# Fitting an antibody to a helix and loop surface of YerC/YecD

Exposed backbone is a demanding thing to bind, because its hydrogen bonds need partners at the proper distance and angle. This site on YerC/YecD, a TrpR protein from Coriobacteriales, presented such backbone around a short loop between helices, flanked by acidic, basic and aromatic side chains.

Target sequence: MSCPWRRAGRMARSASERIGSADAERLYRAVGLVSDPFEARAFLQDLLSPKEVEELARRLRVATMLRDGASYLEVSRQTGASSTTVSRVSKCLNGEAGGYRRVLARMDGE

Starting antibody Fv: VH: EVQLVESGGGLVQPGGSLRLSCAASGYTISSRYTHWVRQAPGKGLEWVGYNYLKTGSTNYNEKFKGRFTISSDKSKNTAYLQMNSLRAEDTAVYYCSRADMGRGFSYWGQGTLVTVSS VL: DIQMTQSPSSLSASVGDRVTITCRASQAIIDTLAWYQQKPGKAPKLLIYSASNLLTGVPSRFSGSGSGTDFTLTISSLQPEDFATYYCQEAYSYPTTFGQGTKVEIK

Predicted starting complex, target first:
Amino acid sequence: MSCPWRRAGRMARSASERIGSADAERLYRAVGLVSDPFEARAFLQDLLSPKEVEELARRLRVATMLRDGASYLEVSRQTGASSTTVSRVSKCLNGEAGGYRRVLARMDGE
Amino acid sequence: EVQLVESGGGLVQPGGSLRLSCAASGYTISSRYTHWVRQAPGKGLEWVGYNYLKTGSTNYNEKFKGRFTISSDKSKNTAYLQMNSLRAEDTAVYYCSRADMGRGFSYWGQGTLVTVSS
Amino acid sequence: DIQMTQSPSSLSASVGDRVTITCRASQAIIDTLAWYQQKPGKAPKLLIYSASNLLTGVPSRFSGSGSGTDFTLTISSLQPEDFATYYCQEAYSYPTTFGQGTKVEIK
């Protein structure tokens, strides 16, 4: 089951934007170079608005609660996420990429 | 590998009490929700409740509230179902289970039989 | 509370038959439906989660579909080892509820 978050290009590409797959790969590489929580906080705070940080943190908490076995409704109530958001995160959690599963397992080991 | 093993079932008279155990191995019981589900002979599955030790959260099927208590002991990696004021209709196989990954109940024990009879 | 209604309550079929079991939720549960197989004297075994996702190790003859309130479990070619009772369960809210079960007999 693929993760349902669509690329901006499928949404009419925001015709004024000139960001492509090479720029996305550069972003992935940059995130992969971050080595500790202090550096991660500094980079993410420069990169993201406070609202963007809040939304990403919400998704991570949704994924964590689902991984631990909480029901959809309980997750929605505690995180403020819509049922649509909870469903989309669940698909990514169980999806082929395994990003949530890998990172959450590593966080448990720390 | 993840395993759950129930124990403590047996014959008990109406009005009596019994404590069931669910020993977990292959993971730390406090890291996941632990559910109890029962099945009366020849009948379907009925959810009893859960315990989530990390936050102390518990939740019960309303029909058992006040008579059944779900708890866990992290040092023994074991969950418990304390059943009081038992009735004939509480006769069932009792399972513990771990909900996981937004998937419902991925892991089940073998069950332990509780018989409430004079 | 959400009620889950399974149909049929029982069925008898031959090896190789296509078998279909349905489950209806009393309110929308998105796709938070699981299917279980239970053989006599054994604990239930999770087959399918999120309506359509097979667990690793479950034979590909099992499939699930549906969303909202109407869900289906299909066994494309029934095998002798598929004799069991099948349950659906909504994983949307508490109390989490199971359907009443469908007994599948092979003769």

All structures and binding changes here were computed predictions, with none observed experimentally. HC and LC mark the antibody's heavy and light chains, each numbered sequentially, and residues without a chain label belong to the target.

Initially, the HC gripped L66 through A70 and reached E74, N94 and R101, while the LC gathered around S71, Y72 and L73. Each mutant was compared with the working design, the best one so far.

## HC S to G at 31, LC A to N at 91

With S to G at HC position 31 and A to N at LC position 91, predicted affinity rose. HC position 31 grazed D68 either way, but LC N91 gained a backbone-to-backbone hydrogen bond with Y72, a possible source of the improvement. Both substitutions were kept.

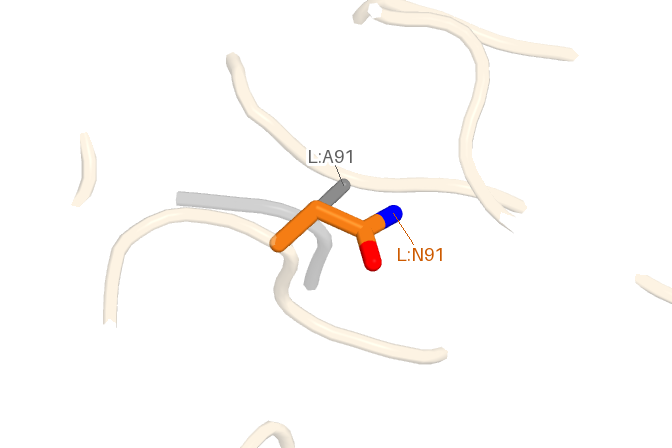
LC A to N at position 91, with the old side chain gray, the new one orange, and no target residue (blue in other close-ups) near enough to draw. These views use one predicted model apiece and draw its polar contacts as dashes; the description keeps to bonds found in a majority of the models.

## HC Y to M at 33, LC N to F at 91

The mutant combining Y to M at HC position 33 with N to F at LC position 91 ranked lower and was dropped. Methionine preserved the backbone bond to D68 and the packing against G69 and A70. LC F91 lost the backbone bond to Y72, although either substitution could have contributed.

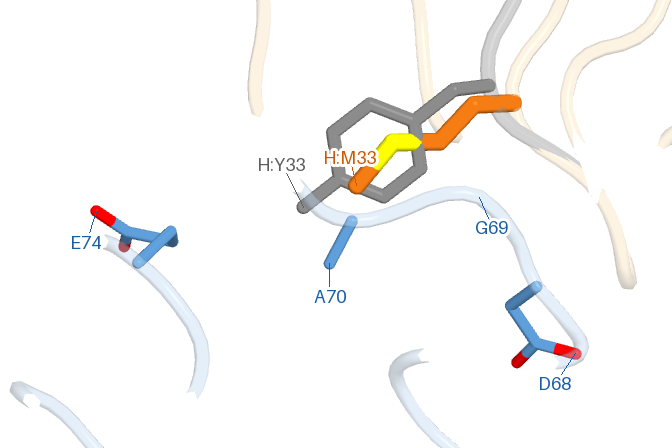
HC Y to M at position 33, beside D68, G69, A70 and E74.

## HC Y to F at 52, HC D to E at 100

Predicted binding was far weaker after Y to F at HC position 52 and D to E at HC position 100. Lacking a hydroxyl, HC F52 rested against D68 without hydrogen bonding to it, while HC E100 remained as peripheral as the aspartate. Elsewhere, HC Y33 gained a hydrogen bond to E74 and LC Y94 lost its bond to the S71 backbone. The pair was discarded.

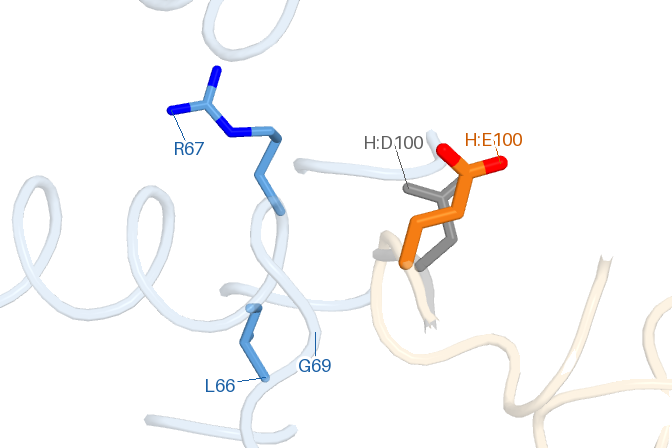
HC D to E at position 100, near L66, R67 and G69.

## HC Y to F at 52, LC D to E at 31

Pairing Y to F at HC position 52 with D to E at LC position 31 raised predicted affinity. LC D31 had only skimmed S87 and K91, whereas glutamate, a carbon longer, hydrogen bonded to Y72 and S87. HC F52 again gave up its bond to D68, suggesting that this loss alone did not explain the previous result. Both substitutions joined the working design.

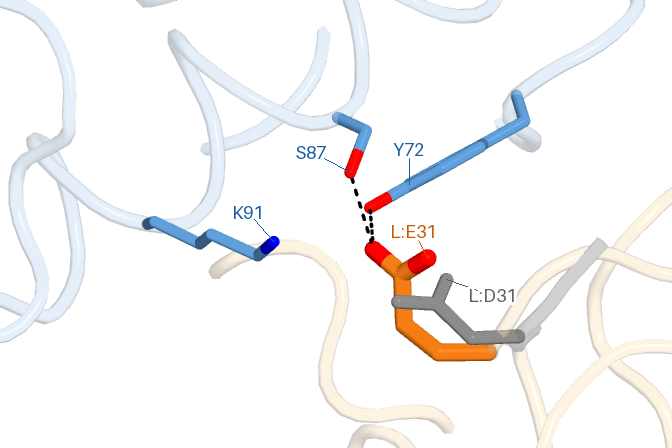
LC D to E at position 31, with Y72, S87 and K91.

## HC Y to F at 33, HC F to T at 52

Changing Y to F at HC position 33 and F to T at HC position 52 gave a mutant that ranked far lower and was set aside. Both original rings had lain against D68, with HC Y33 also covering G69 and A70. The mutant could not be placed reliably on the target, so its contacts were unknown.

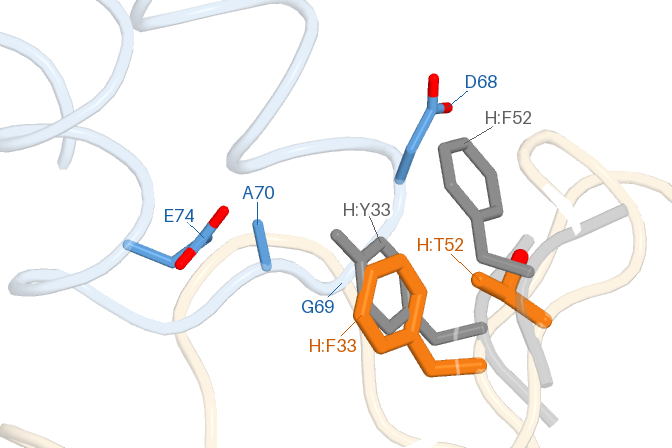
HC Y to F at position 33 and F to T at position 52, with D68, G69, A70 and E74.

## HC A to D at 99, LC N to T at 91

Predicted affinity fell with A to D at HC position 99 and N to T at LC position 91, and neither was kept. Aspartate still met G69, but perhaps its charge suited that spot poorly. HC M101 lost its backbone bond to L66, although HC R32 gained a salt bridge to D68. LC N91 by now only brushed S71 and Y72, as did threonine.

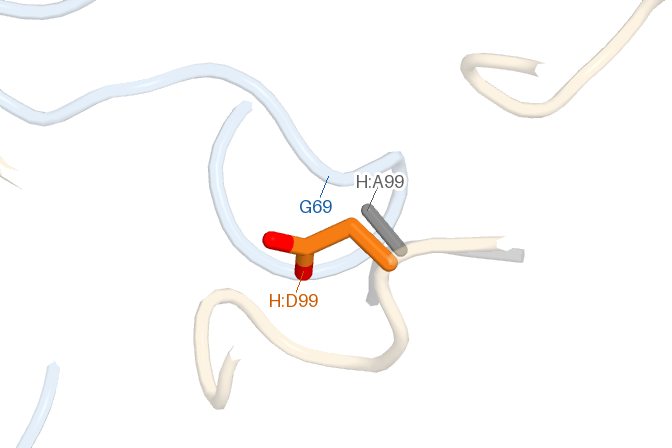
HC A to D at position 99, beside G69.

## LC Y to T at 94

Substituting Y to T at LC position 94 left predicted binding about the same. Threonine gave up the tyrosine's packing and hydrogen bond at S71, and LC I30 slipped off Y72. A backbone bond gained between LC Y92 and Y72 may have compensated. The tyrosine stayed.

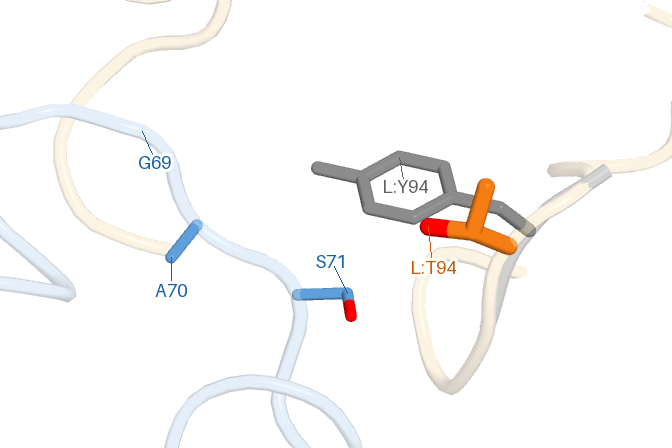
LC Y to T at position 94, near G69, A70 and S71.

## HC A to Q at 99, LC Y to D at 92

A far weaker binder was expected from A to Q at HC position 99 with Y to D at LC position 92. The alanine had sat against G69, while the tyrosine had leaned on Y72 and bonded to the L73 backbone. No trustworthy complex emerged, leaving crowding and lost aromatic packing as guesses. The working design stood.

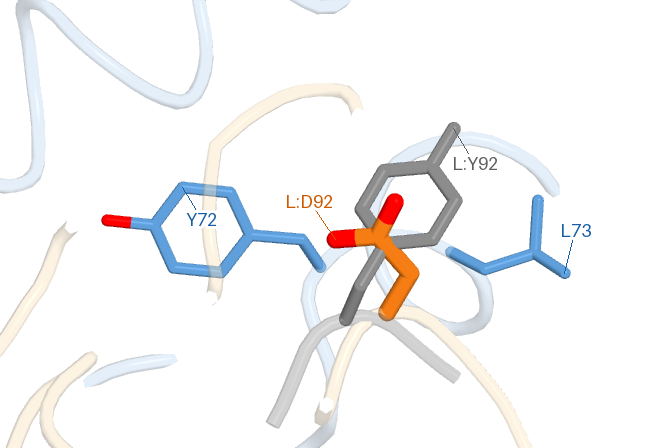
LC Y to D at position 92, with Y72 and L73.

## HC F to P at 105

The mutant with F to P at HC position 105 ranked higher and became the working design. Neither residue made lasting contact with the target, but HC Y33 gained packing against E74. Proline restricts the backbone, so it may have acted indirectly through the shape of its loop.

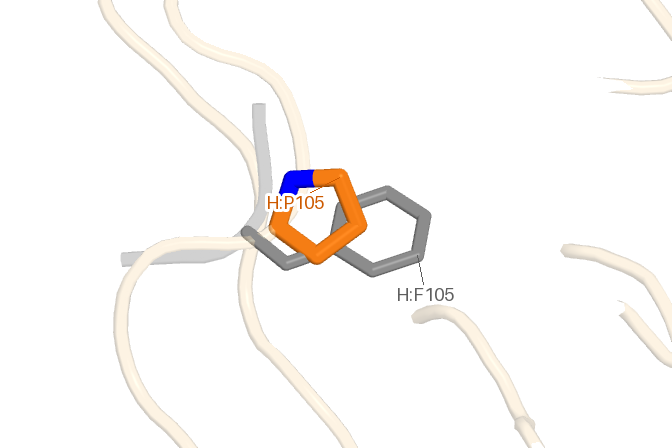
HC F to P at position 105, with no target residue close enough to show.

## HC G to I at 31, LC T to S at 32

Predicted affinity held roughly steady after G to I at HC position 31 and T to S at LC position 32. Isoleucine's bulk added no real contact with D68. Serine lay against Y72 as threonine had, although LC I30 lost its packing there. Neither substitution was adopted.

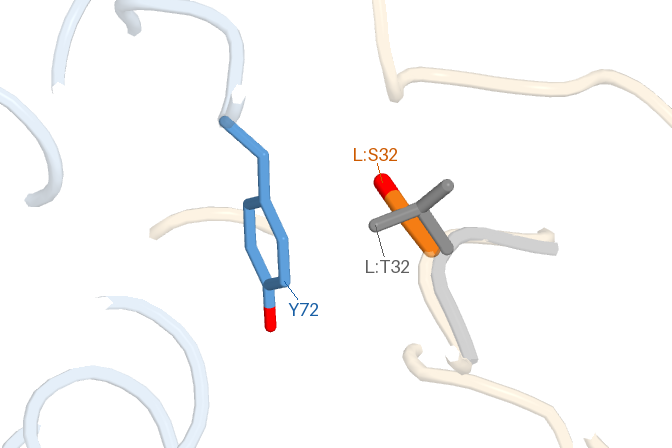
LC T to S at position 32, beside Y72.

## HC Y to R at 33, HC D to Y at 100

Together, Y to R at HC position 33 and D to Y at HC position 100 weakened predicted binding. Arginine kept the backbone bond to D68 and traded tyrosine's packing and hydrogen bond at E74 for a salt bridge. HC Y100 gained packing against R67. These plausible contacts did not explain the decline, and the pair was dropped.

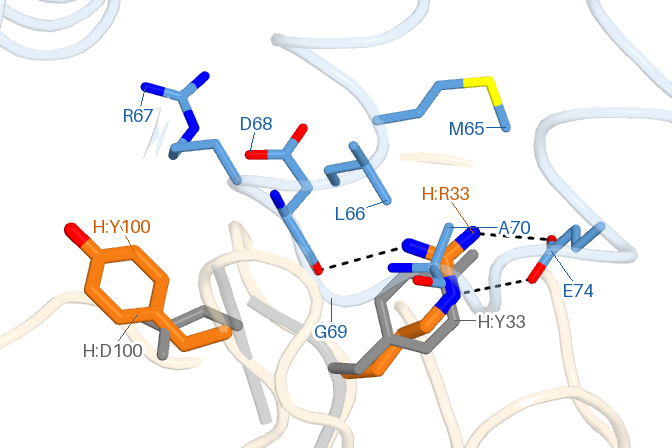
HC Y to R at position 33 and D to Y at position 100, with M65 through A70 and E74.

## HC G to T at 31, HC G to F at 102

Predicted affinity fell sharply with G to T at HC position 31 and G to F at HC position 102, so both glycines stayed. HC T31 hardly reached D68. HC F102 pressed against L93 and R101, but the backbone bonds from HC positions 101 and 102 to L66 disappeared, as did the HC R103 hydrogen bond to N94. The ring probably displaced a loop that glycine had let sit close.

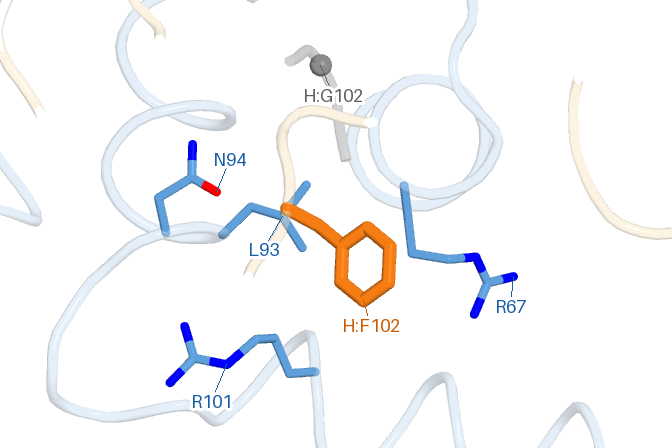
HC G to F at position 102, with the old binder overlaid on the new pose near R67, L93, N94 and R101.

## HC G to S at 31

Reverting G to S at HC position 31 made little difference to the ranking, and glycine remained. Both residues merely grazed D68. This hinted that the first mutant's gain had come from LC N91, though the surrounding design had since changed.

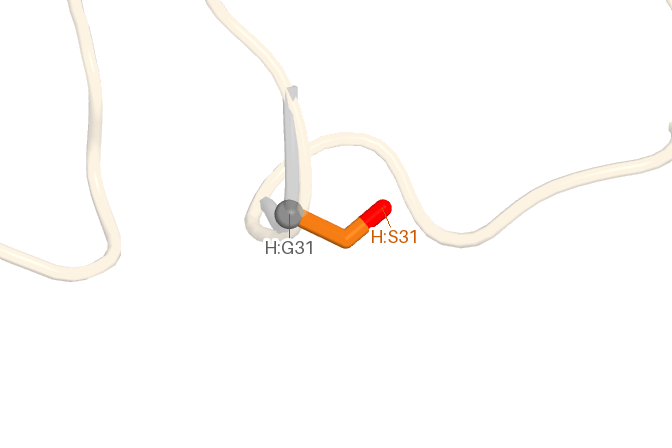
HC G to S at position 31, with no target residue within drawing range.

## HC Y to W at 33

With Y to W at HC position 33, predicted binding was much weaker. Tryptophan retained the packing and the D68 backbone bond but lost the hydrogen bond to E74. LC E31 also lost packing against Y72, and LC Y94 its bond to S71, suggesting that the larger ring disturbed the wider fit. Tyrosine was retained.

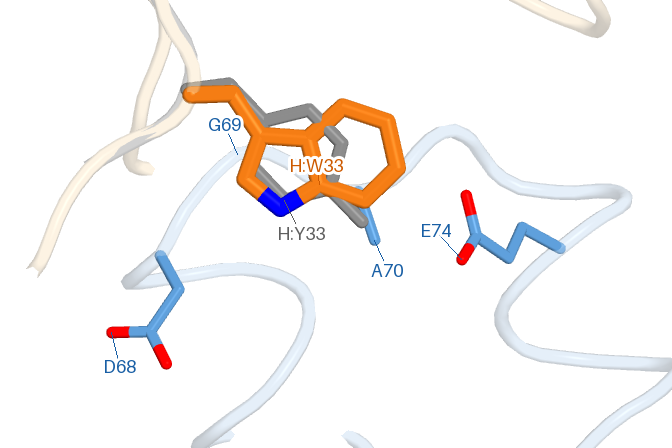
HC Y to W at position 33, among D68, G69, A70 and E74.

## HC M to F at 101

The substitution M to F at HC position 101 ranked lower and was not kept. Phenylalanine still contacted R67, L93 and R101 but lost the backbone bond to R67, while LC packing at S83 and Y72 diminished. Flexible methionine apparently fitted better than a rigid ring.

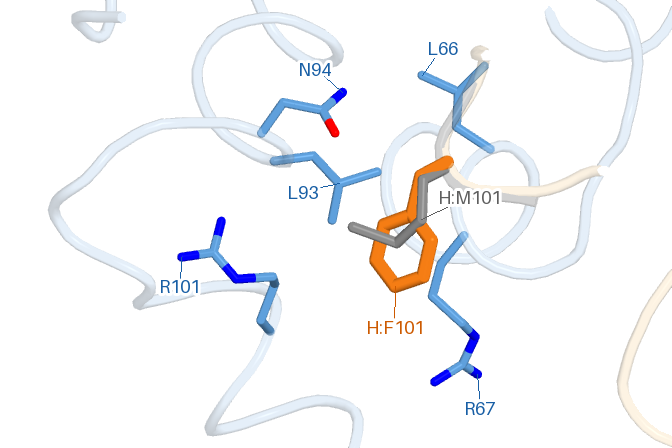
HC M to F at position 101, with L66, R67, L93, N94 and R101.

## The resulting design and what this target wanted

The best design carried S to G at HC position 31, Y to F at HC position 52, F to P at HC position 105, D to E at LC position 31 and A to N at LC position 91. It ranked far higher than the start, with a confidently modelled interface.

Final sequence: VH: EVQLVESGGGLVQPGGSLRLSCAASGYTISGRYTHWVRQAPGKGLEWVGYNFLKTGSTNYNEKFKGRFTISSDKSKNTAYLQMNSLRAEDTAVYYCSRADMGRGPSYWGQGTLVTVSS VL: DIQMTQSPSSLSASVGDRVTITCRASQAIIETLAWYQQKPGKAPKLLIYSASNLLTGVPSRFSGSGSGTDFTLTISSLQPEDFATYYCQENYSYPTTFGQGTKVEIK

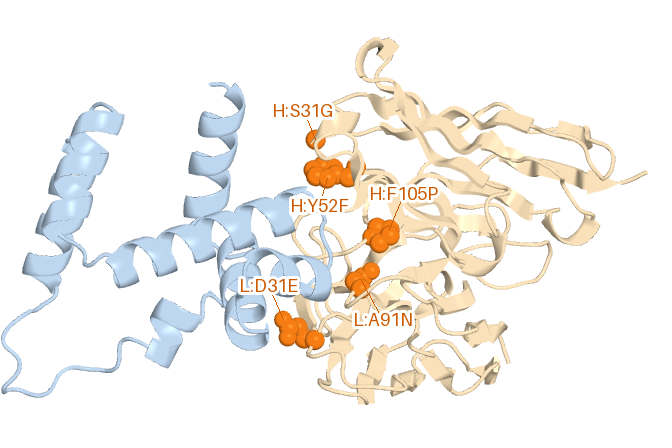
The final complex, with the target pale blue, the binder pale orange and side chains that differ from the start as orange spheres.

The predictions favored a close backbone fit along L66 to D68, supplied by flexible HC M101, tiny HC G102 and HC Y33, whose hydroxyl also reached E74. Around D68, the best design kept an aromatic ring at HC position 52 and a salt bridge from HC K54. On the LC side, it held Y72 with aromatic LC Y92 and with LC E31, an acid long enough to reach S87 too. Proline was favored at HC position 105, away from direct contact.

HC position 31 and LC positions 32 and 94 tolerated the substitutions tried. The predictions argued against tryptophan at HC position 33 and phenylalanine at HC position 101. Less certainly, because the evidence came from paired substitutions, they also disfavored bulk at HC position 102, larger polar residues at HC position 99, replacing HC D100, and removing the rings at HC position 52 or LC position 92.